User: Which surface of the peptidase A2 domain-containing protein from Phellinidium pouzarii are we covering with this nanobody?

Target: MRIPVQVKVYGQTVLSNALIDSGAEGKFIDSKFVTKHRIPVRKLVKPIPVHNVDGTPNQNGTITHYTLRPLLFGNKLTMAFLLVTSLGKEDIILGLPWLKQRNPLINWKEGTISIR

Starting nanobody: QVQLVESGGGSVQAGGSLRLSCAASGVTSDDFIMGWFRQAPGKQREFVAAIYDAEGATYYADSVKGRFTITRDNAKNTMYLQMDSLKPEDTAVYYCNAELFEDFEPPQDYWGQGTQVTVSS

Predicted complex (target, then binder):
Amino acid sequence: MRIPVQVKVYGQTVLSNALIDSGAEGKFIDSKFVTKHRIPVRKLVKPIPVHNVDGTPNQNGTITHYTLRPLLFGNKLTMAFLLVTSLGKEDIILGLPWLKQRNPLINWKEGTISIR
Amino acid sequence: QVQLVESGGGSVQAGGSLRLSCAASGVTSDDFIMGWFRQAPGKQREFVAAIYDAEGATYYADSVKGRFTITRDNAKNTMYLQMDSLKPEDTAVYYCNAELFEDFEPPQDYWGQGTQVTVSS
Repeated sequence: MRIPVQVKVYGQTVLSNALIDSGAEGKFIDSKFVTKHRIPVRKLVKPIPVHNVDGTPNQNGTITHYTLRPLLFGNKLTMAFLLVTSLGKEDIILGLPWLKQRNPLINWKEGTISIR
Repeated sequence: QVQLVESGGGSVQAGGSLRLSCAASGVTSDDFIMGWFRQAPGKQREFVAAIYDAEGATYYADSVKGRFTITRDNAKNTMYLQMDSLKPEDTAVYYCNAELFEDFEPPQDYWGQGTQVTVSS
């Protein structure tokens, strides 16, 4: 399921989509998307080893940076901590930690999410 | 814990102005975002404006740009929404919202009780 998201960056809005994926073990933002939109990042104190969705090691080996961004999901503004890594064709992946944190209401018929 | 108290709502004629205030108490986090949402009868709540002081950034819905100004007084933990050139379409209950992010914990989301703004033609 992909949902529209507005990423708020230095008074500007970047329109994107977030993939909701309960199989992902984190909250991620694509490194190319970060570079393209000049999204500010910070270095992690302790790098995080990461594996691809298929269980193989990520070709970069570790995650070293994150971003903290205001995200607008229709009628809900949130702060999201996102780990910077390569995501292929996805801009943002919101995995199980995000689902646990937000426990959103999902309308599968409408393809919509309500964040409480 | 965190409490948000709105004030400043009321009735005005079209073209008039109102200033909403949202006082926050119990805030212990350095990193949070504050904003305003509104809900007209029979409609879904919609985003109006937000302020993220950590970056000196403000954000507005297209329908209010150039008419509304959001500011924040960090010493008082109070957010303001200056609403100028009001239109009947701005009639709604306005809600103050804050989301606090503490130490990689899930963000905490807080809402005020709402204040009515009515703009008559």

Advisor: The site is mostly strands, bordered by loops and a little helix. It mixes hydrophobic target residues, such as L77, M79 and F81, with basic ones, such as R42, K76 and R102. Numbering is sequential along each chain and follows no antibody scheme. All structures and outcomes here are a model's predictions, plausible but untested by experiment.

User: The first round is Y59→G in the binder's CDR2. Is this variant going to bind worse?

Advisor: Yes, it's predicted to bind worse. Glycine removes the aromatic side chain, but neither version has a reliable placement on the target, so contacts can't explain the loss. The starting design remains the parent, our best so far.

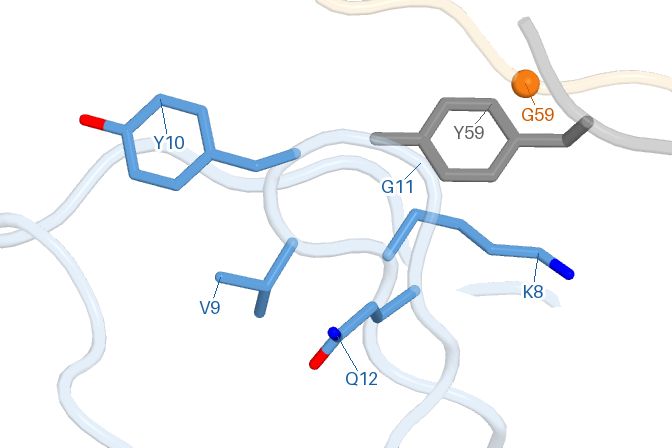
Y59→G near target K8, Y10 and G11, with the old side chain gray, the new residue orange and target residues blue. In every panel, a dashed line is a polar contact in that particular model; only those that persist from model to model count as bonds in the text.

User: Is the E99→S variant, in CDR3, a stronger binder?

Advisor: No, it's modelled as weaker, so the parent stays. A small hydroxyl replaces a long acidic side chain, and how the binder sits remains uncertain.

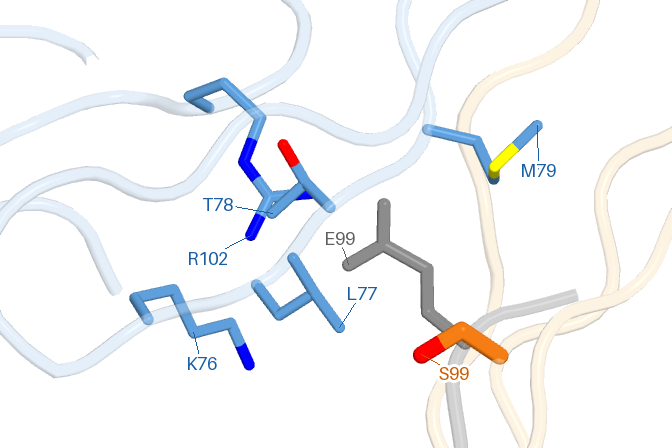
E99→S near target L77, T78 and M79.

User: Can D109→L, also in CDR3, out-bind the parent?

Advisor: No, it's predicted to fall short and is dropped. It trades a charge for a hydrophobic group, again without a dependable structure to interpret.

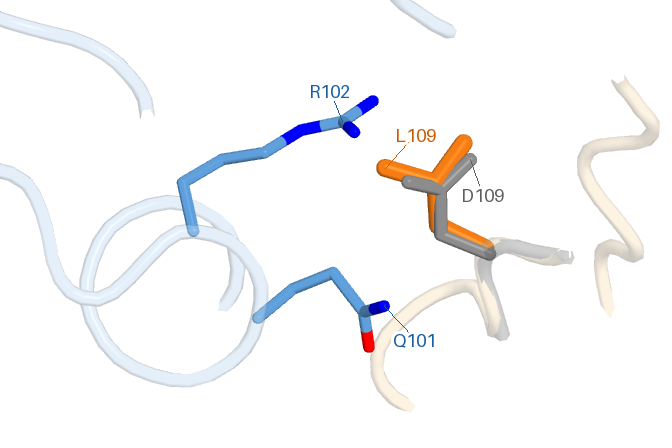
D109→L near target Q101 and R102, with the old binder laid onto the new pose.

User: Do F32→T in CDR1 and E99→Q together improve complementarity?

Advisor: Yes, predicted binding improves greatly, and this becomes the parent. The binder now has a defined placement. Its Q99 lies against target T78 and hydrogen-bonds to that residue and to the backbone of target L77 and M79. An amide can donate hydrogen bonds as well as accept them, which may suit this strand better than a carboxylate. Binder T32 makes no lasting contact, but neither mutation is tested alone, so the credit belongs to the pair.

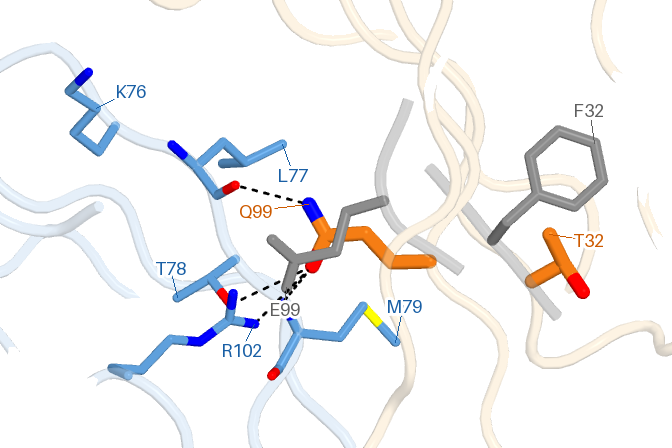
E99→Q and F32→T, with target L77, T78 and M79.

User: What happens to binding if we go with E105→P in CDR3?

Advisor: Computed binding gets weaker, so E105 stays. Neither residue holds a contact with the target. Elsewhere, binder E46 gains a hydrogen bond to target N75, while binder Q99 loses those to target T78 and the L77 backbone. Proline's rigidity may be shifting the loop.

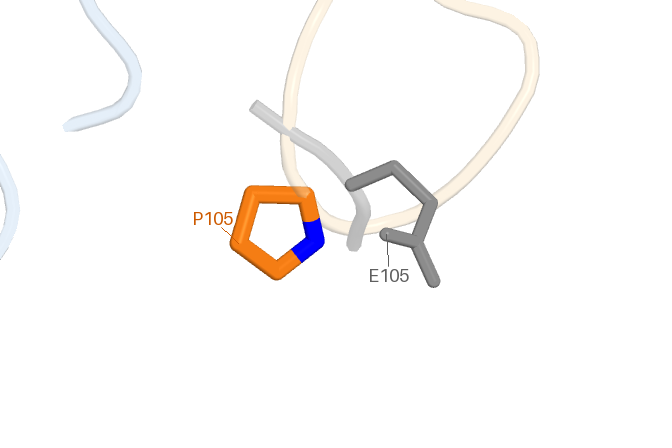
E105→P, with no target residue close enough to draw.

User: Is the Y59→W variant going to bind worse?

Advisor: Yes, far worse in the prediction, and it's discarded. Binder Y59 rests against target K8 and G11 and hydrogen-bonds to the G11 backbone. Tryptophan keeps K8 and reaches target P70 but loses G11, suggesting that a larger ring can't replace tyrosine's fit against this loop.

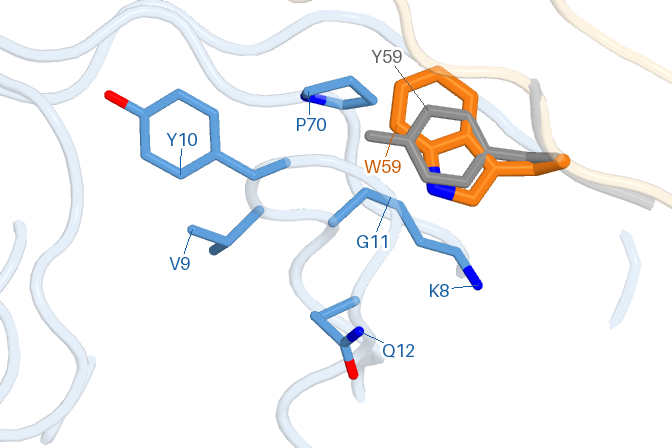
Y59→W near target K8, G11 and P70.

User: Is the I33→L variant, in CDR1, a stronger binder?

Advisor: Yes, it's predicted to be stronger and becomes the parent. Leucine keeps isoleucine's contacts with target P70 and M79 and adds target L77. Moving the branch farther from the backbone probably fits this hydrophobic patch better.

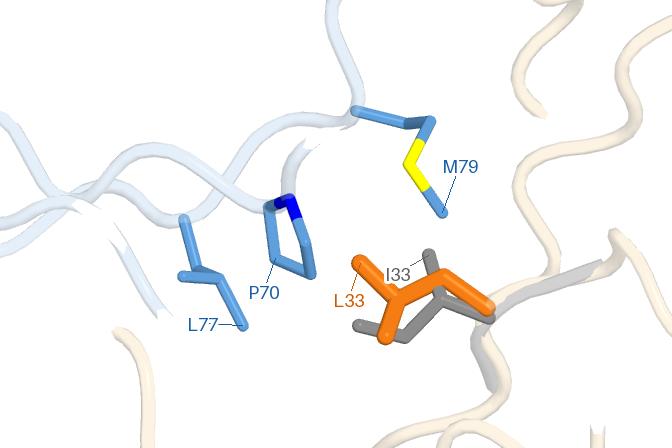
I33→L near target P70, L77 and M79.

User: Can Y59→R, with F104→V and P106→S in CDR3, out-bind the parent?

Advisor: No, it's expected to fall far short, so none is kept. In the parent, binder Y59 meets target K8 and G11, binder F104 meets target L44 and F81, and binder P106 meets target Q101. The variant has no reliable placement, and the blame can't be pinned on one mutation.

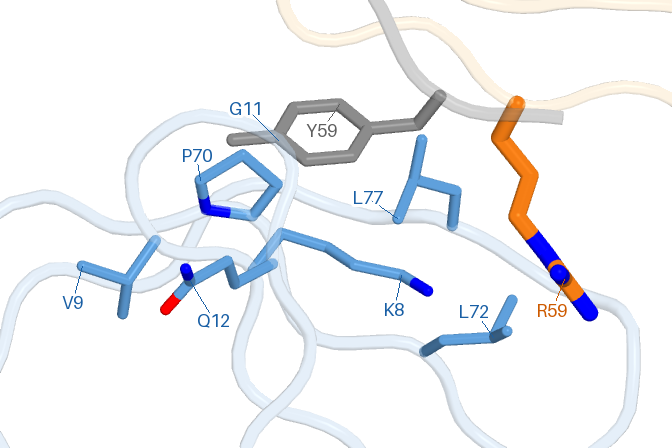
Y59→R near target K8, G11 and P70.

User: Does Y59→F improve complementarity?

Advisor: No, modelled binding worsens, so tyrosine stays. Phenylalanine touches target K8 and P70 but loses the bond to the G11 backbone. Binder L33 also loses target P70, and the binder's framework F47 loses target L72. Only a hydroxyl is removed, so that group probably helps seat the binder.

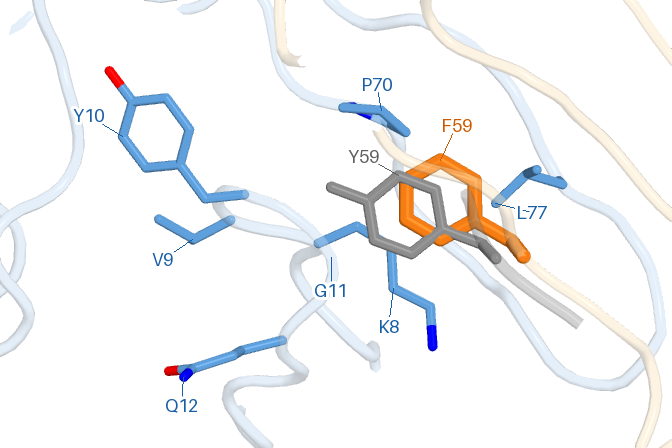
Y59→F near target K8, G11 and P70.

User: What happens with D53→L in CDR2?

Advisor: Predicted binding improves, making this the parent. Neither residue steadily touches the target, so the effect looks indirect. Binder Y59 gains a hydrogen bond to the target's Y10 backbone as binder E55 loses one, and binder F104 adds contacts with target V45 and Y66. Replacing the aspartate may let CDR2 settle differently.

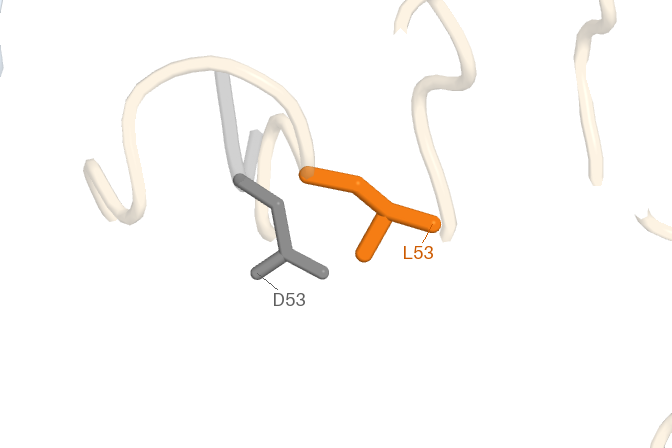
D53→L, with no target residue close enough to draw.

User: Is a variant with A54→P in CDR2, plus E105→P and P107→L in CDR3, going to bind worse?

Advisor: Yes, it's computed to bind worse, and the parent stands. Binder A54 only grazes target R42, and neither new proline holds a contact. Binder L107 keeps target M79 and adds A80, but loses P107's backbone hydrogen bond to target Q101. Binder Y52, Y59 and F104 also lose their links to target P70, Y10 and L44, respectively. Each mutation's share is unclear.

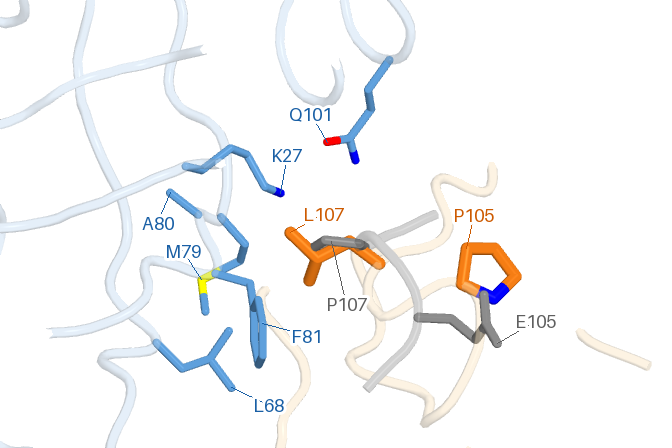
P107→L and E105→P, with target M79, A80 and Q101.

User: Is the variant with F104→P and D109→E a stronger binder?

Advisor: No, it's predicted to bind about as well and isn't kept. Proline gives up F104's contacts with target L44, V45, Y66 and F81. Binder D109 forms a salt bridge with target R102, while the longer glutamate reaches target K76 too. The effects could cancel, or both could be small.

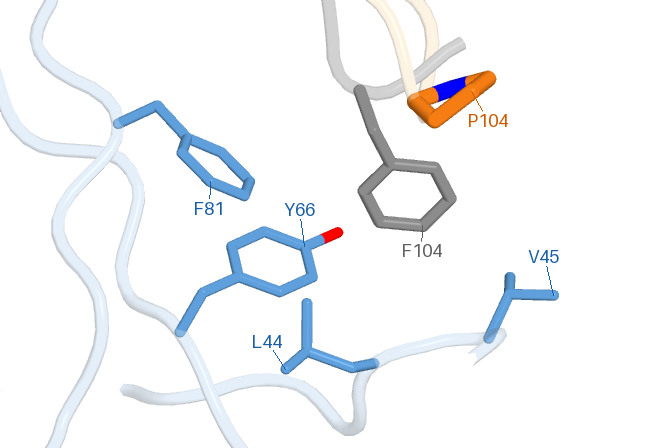
F104→P near target L44, V45, Y66 and F81.

User: Can F104→P alone out-bind the parent?

Advisor: No, it ties in the model, so the parent stays. The same contacts vanish, suggesting that this ring contributes little overall. Set beside the previous round, this also suggests that D109→E adds little there.

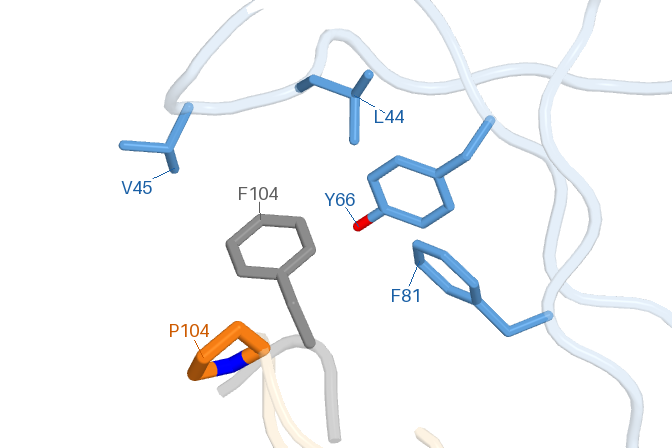
F104→P beside target L44, V45, Y66 and F81.

User: Do L100→I, F104→P and P107→L, all in CDR3, improve complementarity?

Advisor: No, predicted binding is about unchanged, and none carries forward. Binder position 100 has no stable contact either way, and P104 merely brushes target F81. Binder L107 again lies against target M79 and A80 without the bond to Q101. Binder F47 gains target K76, while binder Y59 loses its bond to target Y10.

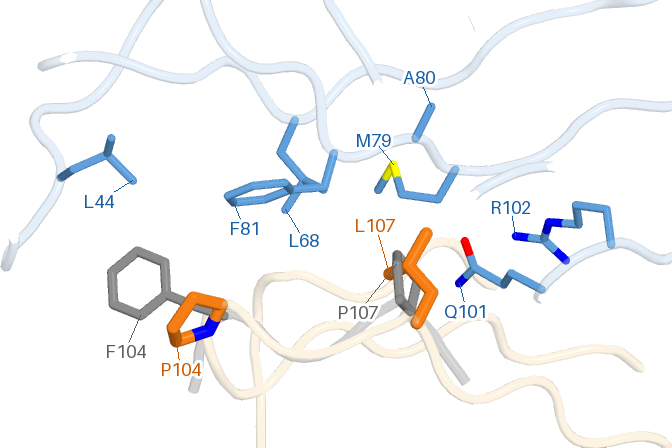
P107→L and F104→P near target M79, A80 and F81.

User: What happens if we go with Y59→N?

Advisor: Binding is expected to weaken, so Y59 stays. Asparagine still touches target K8 but loses the hydrogen bonds to the target's Y10 and G11 backbone. It's polar, but probably too short to reach them.

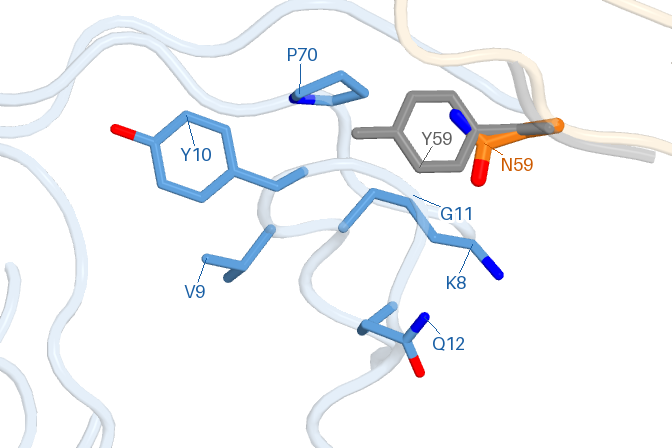
Y59→N near target K8, Y10 and G11.

User: Is a variant with P106→D, P107→L and D109→E going to bind worse?

Advisor: No, it's predicted to bind better and becomes the parent. Binder D106, like the proline, only skims target Q101. Binder L107 keeps target M79 and swaps the backbone bond to Q101 for packing against it, while binder E109 bridges target K76 as well as R102.

Relative to the previous parent, binder F37 gains target K76, binder F101 gains target M79, and binder Q99 regains a hydrogen bond to target T78. Binder Q44 loses its bond to target S114, and binder F104 loses target V45. Removing both prolines may let CDR3 settle better, but no mutation is isolated.

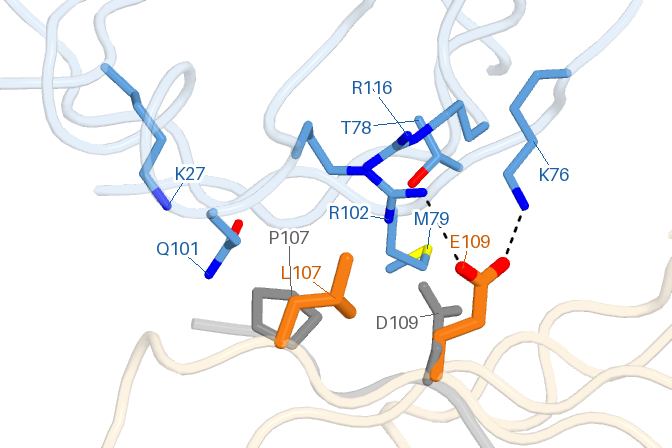
P107→L and D109→E near target K76, M79, Q101 and R102.

User: Which design is best overall, and what does this target want?

Advisor: This latest parent is best, with a confidently modelled interface and far better predicted binding than the start. It carries F32→T, I33→L, D53→L, E99→Q, P106→D, P107→L and D109→E.

Final design: QVQLVESGGGSVQAGGSLRLSCAASGVTSDDTLMGWFRQAPGKQREFVAAIYLAEGATYYADSVKGRFTITRDNAKNTMYLQMDSLKPEDTAVYYCNAQLFEDFEDLQEYWGQGTQVTVSS

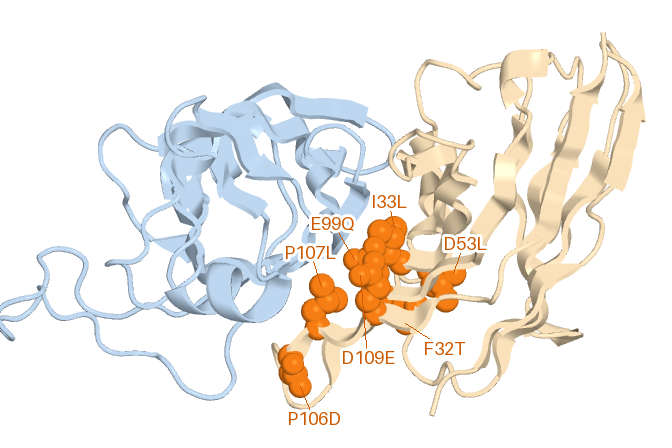
The final complex, with the target pale blue, the binder pale orange and side chains that differ from the start as orange spheres.

The predictions favor hydrogen bonds to the target's backbone, supported by hydrophobic packing. Binder Q99 offers an amide to the strand at target L77 to M79, and binder Y59 offers a ring and hydroxyl to the loop at target Y10 and G11. Binder L33, Y52, F101 and L107 surround target M79, with leucine preferred over isoleucine at 33. Acidic binder D31, E55 and E109 pair with target R42, R69, and K76 and R102, respectively, though their separate contributions are unknown. Leucine is also favored over aspartate at binder 53, despite making no steady contact.

The predictions disfavor every replacement tried for binder Y59, both variants with proline at 105 and, in the starting design, serine at 99 or leucine at 109. Binder F104 appears dispensable despite its broad contacts, so touching the target is not enough to show that a residue matters.